# Tuning a minibinder against a ChrB domain protein

The target was a ChrB N-terminal domain-containing protein from Actinomycetota, possibly just one domain of it: MGAERSPGTWVLLSYRMPREPSTPRIAVWRKLKRLGVAQLSDGLVALPADARTREHLEWIADEVMEHGGMAGIWLASPATQAQERQLAESMAAARADEYRALTAAAADATDLPAAEQSRLSTRLRADLRRANRRDYFPPPEREEARAAIDGLQSPVHSAGKGTAKR

The starting design was an 84-residue minibinder: SEEEILAEAQEALDEFERAVREFGRLGTEDSLKAAKFARIKLALRLLRAFRNIDQPDPEYARILKGFKSAAARFSVLRKAYESQ

Structure prediction before any mutation:
């Protein structure tokens, strides 16, 4: 019964940037991509509302206005739980794509030389951390990716210290 | 550059698709290993592309769709091979 409840609150950023120069507009887009925003339409993005997500979008709104643009912050809910589910599923699907790439890079790599597994483990854990930071609706692929990466030999920090490499 | 990153990802996708077809045709341990390596290479190229492409890119999206499709075919073939 817990799955059939009212939609939660989302923070929306509505914004418009001058067409030129392009550098500030690209910088804003990059920051929004890094946060993992849901793209509702051109110039309208959303995140589930909490203190962190509100603060981040407020900072970006300030940056938009600093460069001559217009921005507004809204607190809103989707009209129905079904609409919220579709939004959350789309965000989760984007994260799942990243986690599937992580799993694909790690899962069959246990046959590689230990040094290569170690370099790969370090690289993939960094990518996993980046994906986790913008993962608001964690899909099951997250644990699959973590497990696949954990299966690699890692530098000096692995449980494999009991299996010394001769 | 972004163009080089996407070209390398497309090349890795073509290689993975080819390796999956060869695994389907040959059904050997060597062809299985080749498909596994091709998948690793493609996955690394996709992760690199995501980190380095600054704007939405329809070519990246197309390559990602191709990866998912080829990976699904590989999964089916792999299960059949491993059940023997």
């Amino acid at each position: 019964m817990g799955a059939e409840r009212s939609p939660g609150t989302w923070v929306l950023l509505s914004y418009r940037m001058p067409r030129e120069p392009s550098t500030p507009r690209i910088a804003v887009w990059r920051k929004l991509k890094r946060l993992g925003v849901a793209q509702l339409s051109d110039g309208l993005v959303a995140l589930p509302a909490d203190a962190r997500t509100r603060e981040h979008l407020e900072w970006i709104a300030d940056e938009v206005m600093e460069h001559g643009g217009m921005a507004g912050i809204w607190l809103a809910s989707p009209a129905t739980q079904a609409q919220e589910r579709q939004l959350a599923e789309s965000m989760a699907a984007a994260r799942a794509d990243e986690y599937r790439a992580l799993t694909a890079a790690a899962a069959d790599a246990t046959d590689l030389p230990a040094a290569e597994q170690s370099r790969l483990s370090t690289r993939l854990r960094a990518d996993l951390r980046r994906a986790n930071r913008r993962d608001y609706f964690p899909p099951p692929e997250r644990e699959e990716a973590r497990a696949a990466i954990d299966g690699l030999q890692s530098p000096v920090h692995s449980a494999g210290k009991g299996t010394a490499k001769r | 550059s972004e163009e080089e990153i996407l070209a390398e990802a497309q090349e890795a996708l073509d290689e993975f698709e080819r390796a999956v077809r060869e695994f389907g045709r040959l059904g050997t341990e060597d062809s299985l290993k080749a498909a596994k390596f091709a998948r690793i290479k493609l996955a690394l190229r996709l992760l690199r592309a995501f980190r380095n492409i600054d704007q939405p890119d329809p070519e990246y999206a197309r390559i990602l769709k191709g990866f998912k499709s080829a990976a699904a075919r590989f999964s089916v073939l792999r299960k059949a091979y491993e059940s023997q």

The binder's second helix lay along a target helix, covering a nonpolar strip (Ala101, Leu102, Ala104, Ala105 and Ala109) bordered by acidic residues. Its third helix ran alongside, and the connecting loop reached the target's Trp29, Arg30 and Lys33. All structures and binding outcomes here were computed, not measured.

Each round applied mutations to the running best, initially the starting design.

## The central helix and its neighbors

Round 1 combined I40F and K68H. The binder's Ile40 had rested against the target's Asp108 and Ala109, while Lys68 formed a salt bridge with target Asp97. Following these mutations, predicted binding was reduced. Phe40 reached target Ala105, Ala109 and Leu112, and His68 hydrogen-bonded to Asp97, but the binder's Phe37, Leu44 and Arg78 lost contacts. The bulky ring may have displaced its neighbors, though losing the salt bridge could also have mattered.

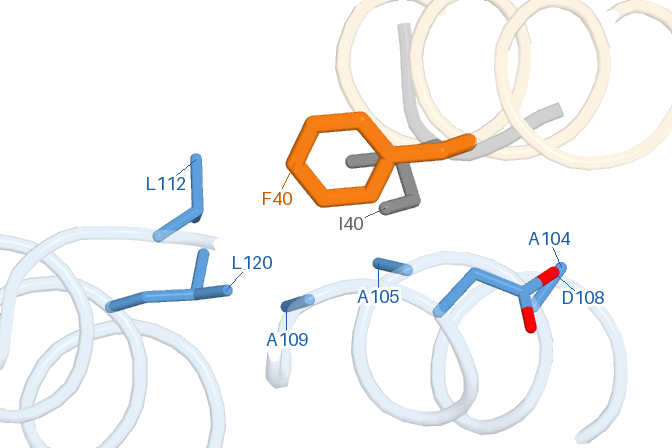
I40F near target Ala105, Ala109 and Leu112, with the old side chain gray, the new one orange and target residues blue. Here and below, any dashes link polar atoms that lie close in one sampled model; some don't hold up in repeat predictions, and the text doesn't count them.

Round 2 tried K36A and R51Y. The binder's Lys36 had leaned on target Asp108, and Arg51 had paired with target Asp127, close to the similarly charged Arg130. Predicted binding was far worse than that of the running best. No reliable bound arrangement emerged, so contacts could not explain the result. Removing positive charges that faced acidic residues was one possible cause.

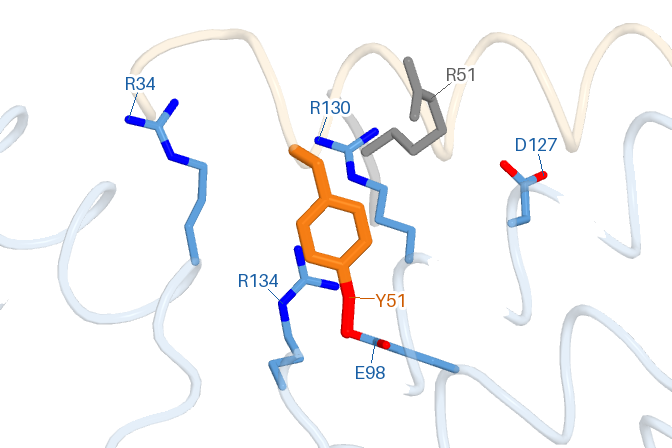
R51Y with the target's Asp127, Arg130 and Arg134.

Round 3 introduced L47V and F50Y. The binder's Leu47 had covered target Ala101 and Leu102, while Phe50 lay against target Glu98 and Arg134. The pair seemed to hurt modeled binding badly. Val47 touched the target's Leu102 and Asp127 but left Ala101, and Tyr50 hydrogen-bonded to target Arg95. Valine, shorter and less suited to helices, may have filled the site poorly.

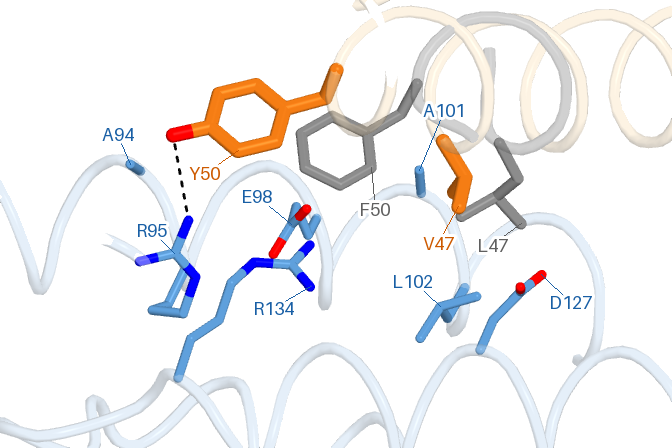
F50Y and L47V near the target's Arg95, Glu98, Ala101 and Leu102.

Round 4 combined L47V, D54V, P56R and R78A. Besides Leu47's contacts, this involved the binder's salt bridges from Asp54 to target Arg30 and from Arg78 to target Asp108, plus Pro56's contact with target Trp29. Afterward, computed binding was greatly reduced. Val47 again left Ala101, Val54 met target Trp29 and Lys33, Arg56 grazed target Gln39, and Ala78 had no lasting partner. Both packing and charge pairing may have suffered.

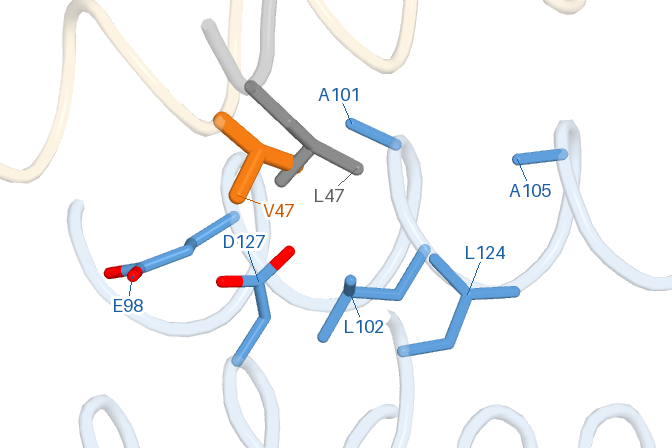
L47V among the target's Ala101, Leu102 and Asp127.

Round 5 paired I40F with L47K, changing binder residues that had covered target Asp108 and Ala109, and Ala101 and Leu102, respectively. Predicted binding fell far below that of the running best, and the binder could not be placed with confidence. Burying a lysine's charge against a nonpolar surface is generally costly, and that may have compounded any crowding from Phe40.

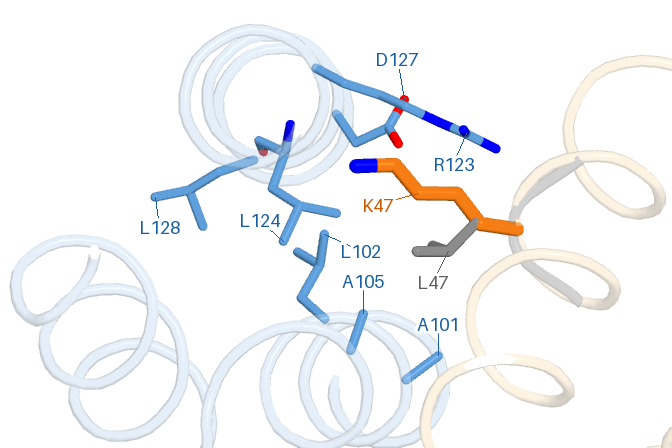
L47K laid onto the earlier design's pose, near target Ala101, Leu102 and Leu124.

Round 6 brought E8R, L44T, R51Q and Y60L. The binder's Glu8 and Tyr60 had no stable target contacts, Leu44 touched target Ala105 and Leu120, and Arg51 paired with Asp127. Together, the mutations seemed not to matter for predicted binding, and were not kept. Positions 8 and 60 stayed uninvolved, and Thr44 only brushed target Arg123. Gln51 hydrogen-bonded to Asp127, perhaps standing in for the salt bridge.

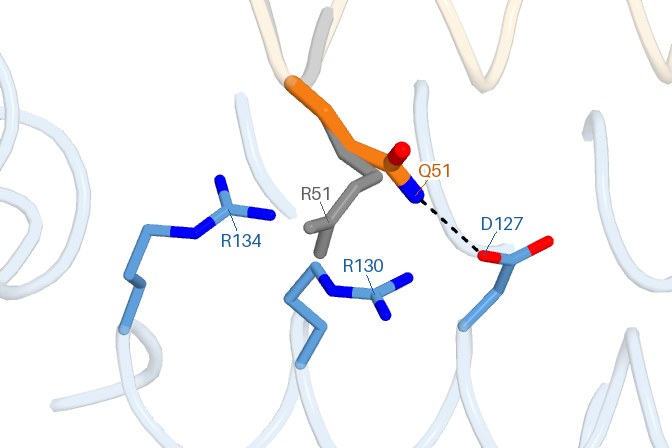
R51Q near target Asp127, Arg130 and Arg134, with the old binder laid onto the new pose.

Round 7 tested L44H and Q55M. The binder's Leu44 had sat against target Ala105 and Leu120, and Gln55 against target Trp29. Following the change, predicted binding dropped sharply, leaving no trustworthy complex to inspect. Since threonine had been tolerated at position 44, histidine's bulk was a likelier problem than polarity alone, although Met55 could have contributed.

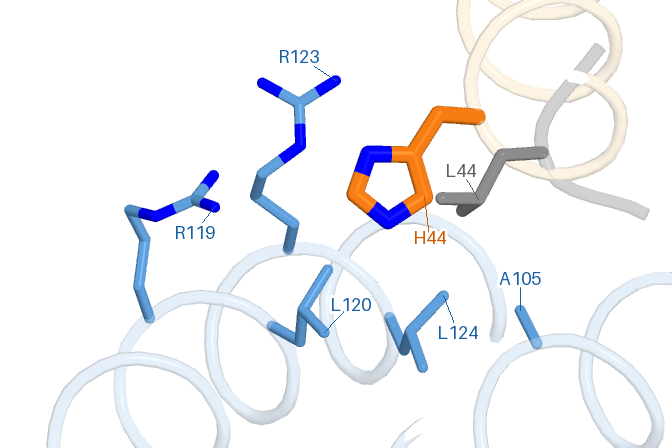
L44H beside the target's Ala105, Leu120 and Arg123.

## The ends of the central helix and the loop

Round 8 applied K33M, F37R, F50H and Q55E, still to the starting design. The binder's own Lys33 had no regular partner. Its Phe37 touched target Leu112, Phe50 touched target Glu98 and Arg134, and Gln55 touched target Trp29. Predicted binding was better than that of the running best, and all four mutations were carried forward.

Met33 settled against target Asp111. Arg37 kept the Leu112 contact and added a salt bridge to target Glu116, a plausible use of arginine's long stem and charged tip. His50 hydrogen-bonded to target Arg95 and Glu98, while Glu55 skimmed target Lys33. No single mutation could be credited.

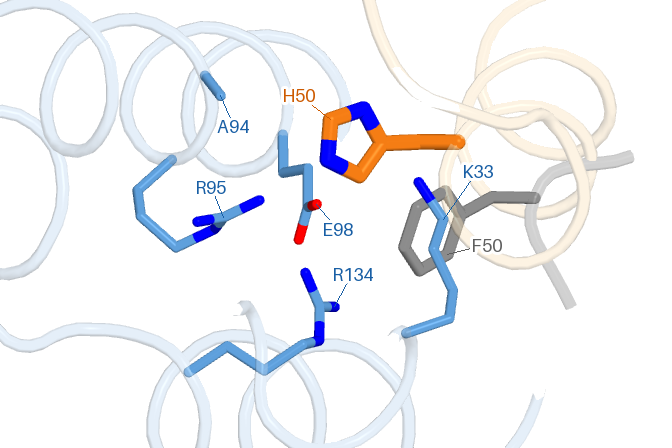
F50H with the target's Ala94, Arg95 and Glu98.

Round 9 made H50F and P56K. The binder's His50 had those hydrogen bonds and a contact with target Ala94, whereas Pro56 no longer held a steady contact. The pair seemed to help predicted binding and joined the running best. Phe50 lay against target Asp97 and Glu98, Lys56 grazed target Gln39, and the binder's Glu55 gained a salt bridge to target Lys33. Ring packing, the loop's new charge pair, or both may have outweighed the lost hydrogen bonds.

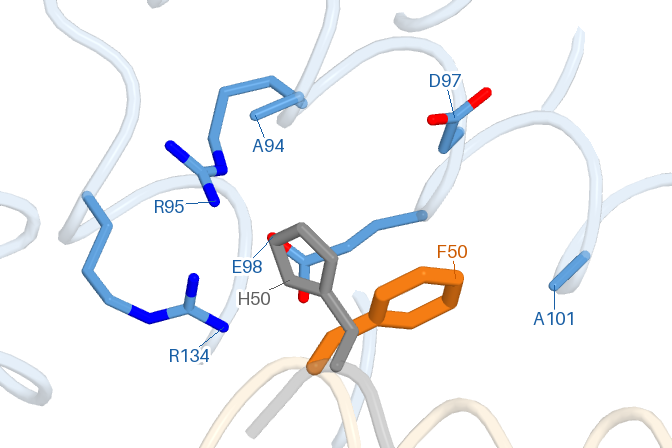
H50F near the target's Arg95, Asp97 and Glu98.

Round 10 tried A49L and F50H. The binder's Ala49 had no persistent contact, and Phe50 covered target Asp97 and Glu98. Following these mutations, modeled binding was reduced. Leu49 found no partner either, and His50 touched target Ala94 and Glu98 without its earlier side-chain hydrogen bonds. This suggested a preference for phenylalanine here, though an indirect effect of Leu49 remained possible.

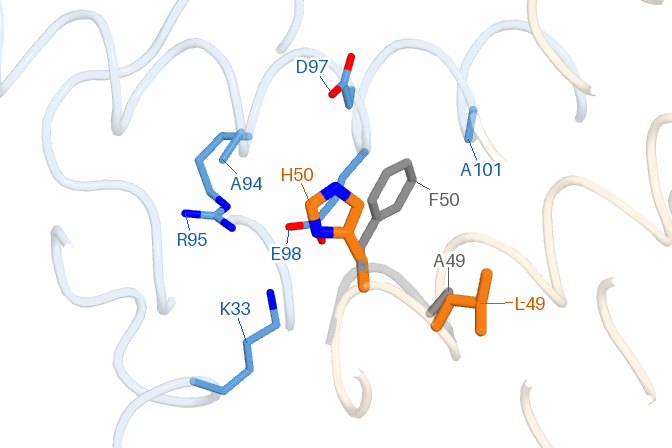
F50H and A49L with the target's Ala94, Asp97 and Glu98.

## The alanine strip and its charged borders

Round 11 combined I40V, L47I, K68I and F74N. In the running best, Ile40 touched target Ala105, Asp108, Ala109 and Leu120, and Leu47 touched target Ala101, Leu102 and Asp127. The binder's Lys68 paired with Asp97, and its Phe74 brushed Asp108. Predicted binding was far worse than before. Ile47 kept the same partners, but Val40 lost Asp108 and Ala109, and positions 68 and 74 disengaged. Thinner packing and the missing salt bridge were plausible causes.

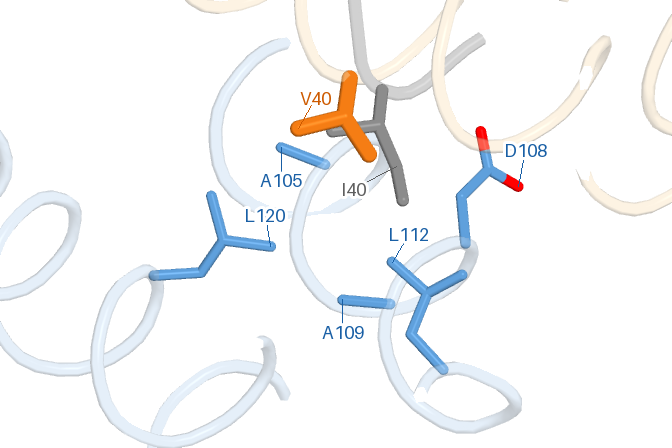
I40V among the target's Ala105, Asp108, Ala109 and Leu120.

Round 12 paired F50H with R51Q. The binder's Phe50 had covered target Asp97 and Glu98, and Arg51 had engaged target Asp127 and Arg130. The combination seemed to hurt predicted binding severely. His50 hydrogen-bonded to Glu98, but Gln51 moved to target Arg134, and the binder's Lys36, Arg39 and Ala43 lost packing contacts. Unlike in round 6, glutamine did not hold Asp127, which may partly explain the different outcome.

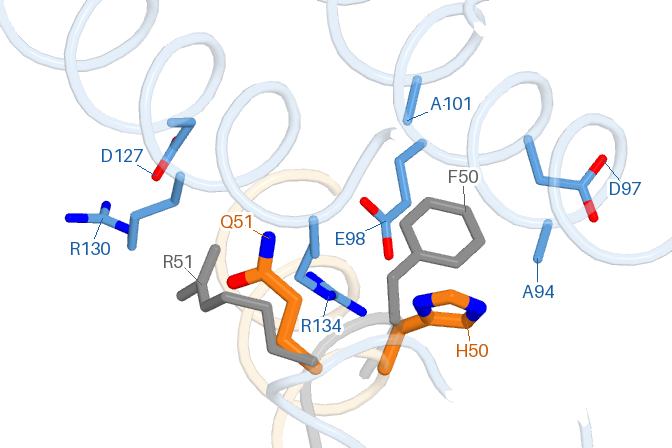
F50H and R51Q near the target's Glu98, Asp127 and Arg134.

Round 13 introduced E2D, R37Q, I40L and F74T. The binder's Glu2 and Phe74 had lightly touched target Trp29 and Asp108, Arg37 had engaged target Leu112 and Glu116, and Ile40 had sat on the alanine strip. Afterward, computed binding was much reduced. Gln37 lost the salt bridge, Leu40 kept target Ala105 and Ala109 but left Asp108 and Leu120, and Asp2 and Thr74 made no lasting contact. Charge at 37 and shape at 40 may both have mattered.

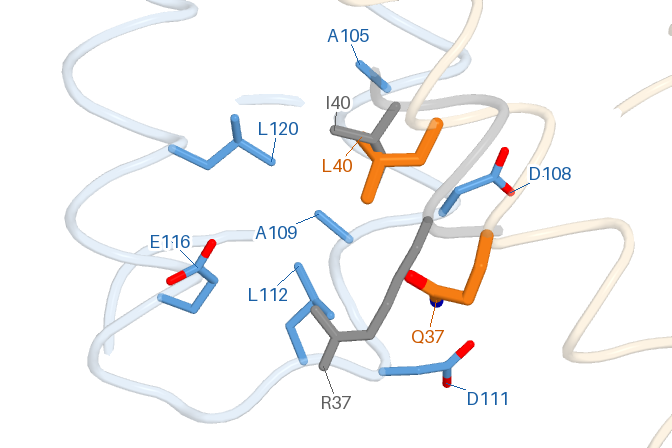
I40L and R37Q with the target's Ala109, Leu112, Glu116 and Leu120.

Round 14 made K36Y, R39H, F50K and R51W. The binder's Lys36, Arg39 and Arg51 had formed salt bridges with target Asp111, Asp108 and Asp127, respectively, and Phe50 had covered target Asp97 and Glu98. Expected binding was far below that of the running best. With no dependable complex, the cause stayed uncertain, though trading these charge pairs for rings probably suited the acidic surface poorly.

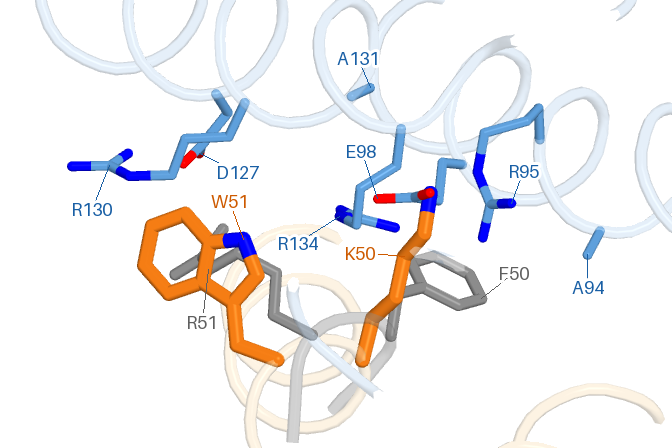
R51W and F50K laid onto the earlier design's pose, near target Glu98, Asp127 and Arg130.

Round 15 tested M33H and K36A. The binder's Met33 had rested on target Asp111, while Lys36 paired with that residue and touched target Asp108. The mutations seemed to hurt modeled binding greatly. His33 hydrogen-bonded to Asp111's backbone and met target Leu112 and Pro113, but Ala36 made only glancing contacts. The binder's Arg78 gained salt bridges to Asp108 and Asp111, while its Glu55 lost target Lys33. As in round 2, removing Lys36 was a suspect.

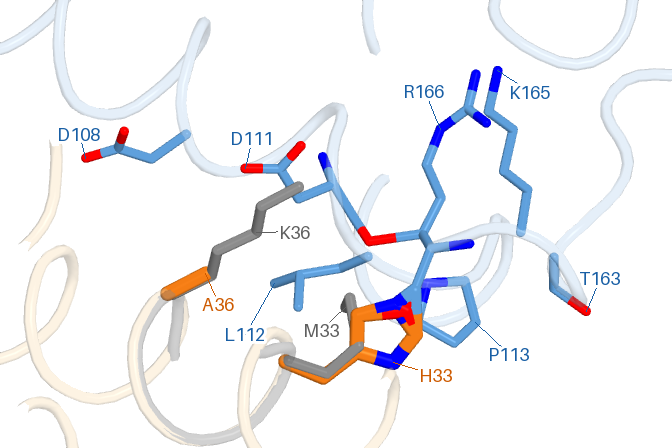
M33H and K36A near target Asp108, Asp111 and Pro113, with the old binder laid onto the new pose.

## The loop and the flanks

Round 16 combined N52Q, I53M, F67M and K68H. The binder's Asn52 had skimmed target Trp29 and Lys33, and Ile53 had a backbone hydrogen bond to that lysine. Its Phe67 touched target Ala101, and Lys68 paired with target Asp97. Following the mutations, predicted binding was reduced. Positions 52 and 53 behaved much as before, but Met67 disengaged, His68 scarcely reached Asp97, and Phe50 lost its backbone hydrogen bond to target Lys33. The third helix's losses offered a likely explanation.

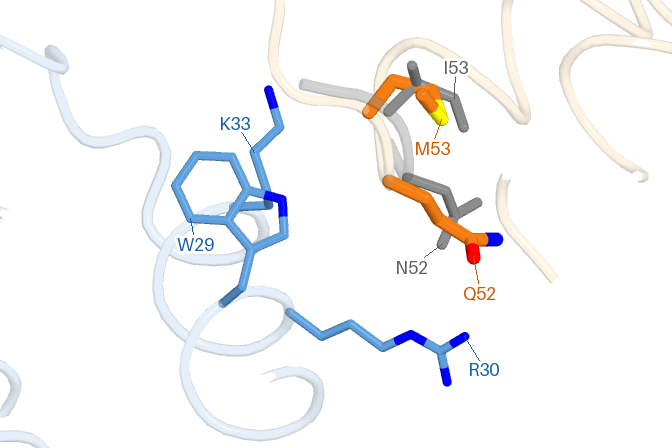
N52Q and I53M beside the target's Trp29, Arg30 and Lys33.

Round 17 tried R39N and K56S. The binder's Arg39 had lain across target Ala104 and paired with Asp108, while Lys56 grazed target Gln39. Predicted binding was worse than that of the running best. Asn39 only hydrogen-bonded to Asp108, and Ser56 had no stable partner. Although the binder's Arg78 gained a salt bridge to Asp108, this may not have replaced Arg39's combination of reach and charge.

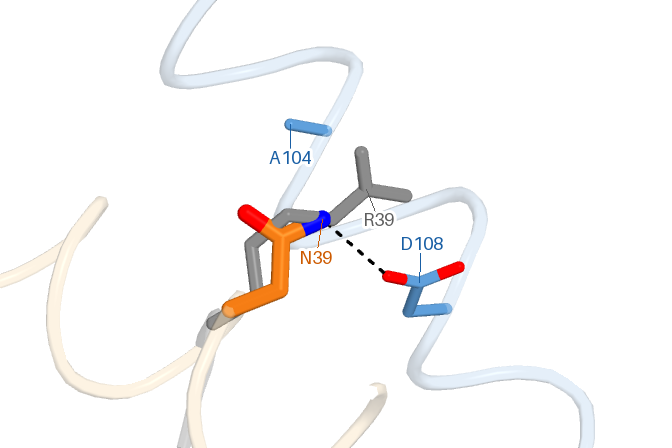
R39N with the target's Ala104 and Asp108.

## What this target wants

The best design overall came from round 9, carrying K33M, F37R, Q55E and P56K, with Phe50 restored. Its predicted binding was far better than the starting design's, and its interface was modeled with confidence.

Its sequence was: SEEEILAEAQEALDEFERAVREFGRLGTEDSLMAAKRARIKLALRLLRAFRNIDEKDPEYARILKGFKSAAARFSVLRKAYESQ

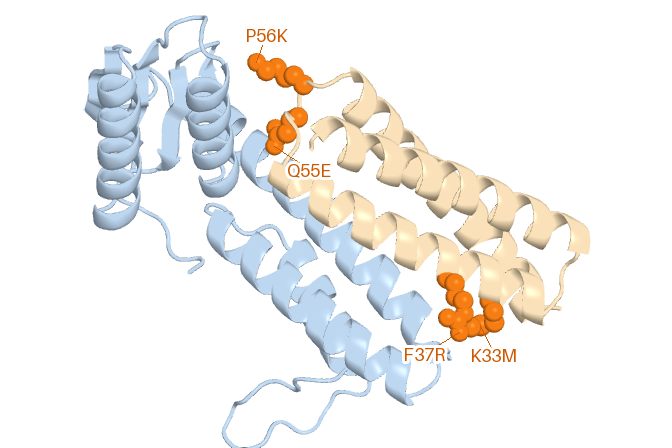
The final complex, with the target pale blue, the binder pale orange and side chains that differ from the start as orange spheres.

The predictions favored a closely fitted nonpolar center: binder Ile40 against target Ala105, Ala109 and Leu120, and binder Ala43, Leu47 and Phe67 around target Ala101. At binder position 50, they leaned toward phenylalanine over histidine.

Around that center, they favored long, positive side chains facing the target's acids. Binder Lys36, Arg37, Arg39, Arg51 and Lys68 paired with target Asp111, Glu116, Asp108, Asp127 and Asp97, respectively. The target's Lys33 took the opposite charge, from binder Glu55, along with backbone hydrogen bonds from positions 50 and 53.

Because mutations always came in groups, each positional preference remained an inference. Still, the predictions disfavored designs that reshaped Ile40 or Leu47, even conservatively, put a charge at 47, or removed the positive charge at 36, 37, 39 or 68. New hydrogen bonds often failed to make up for lost packing and salt bridges.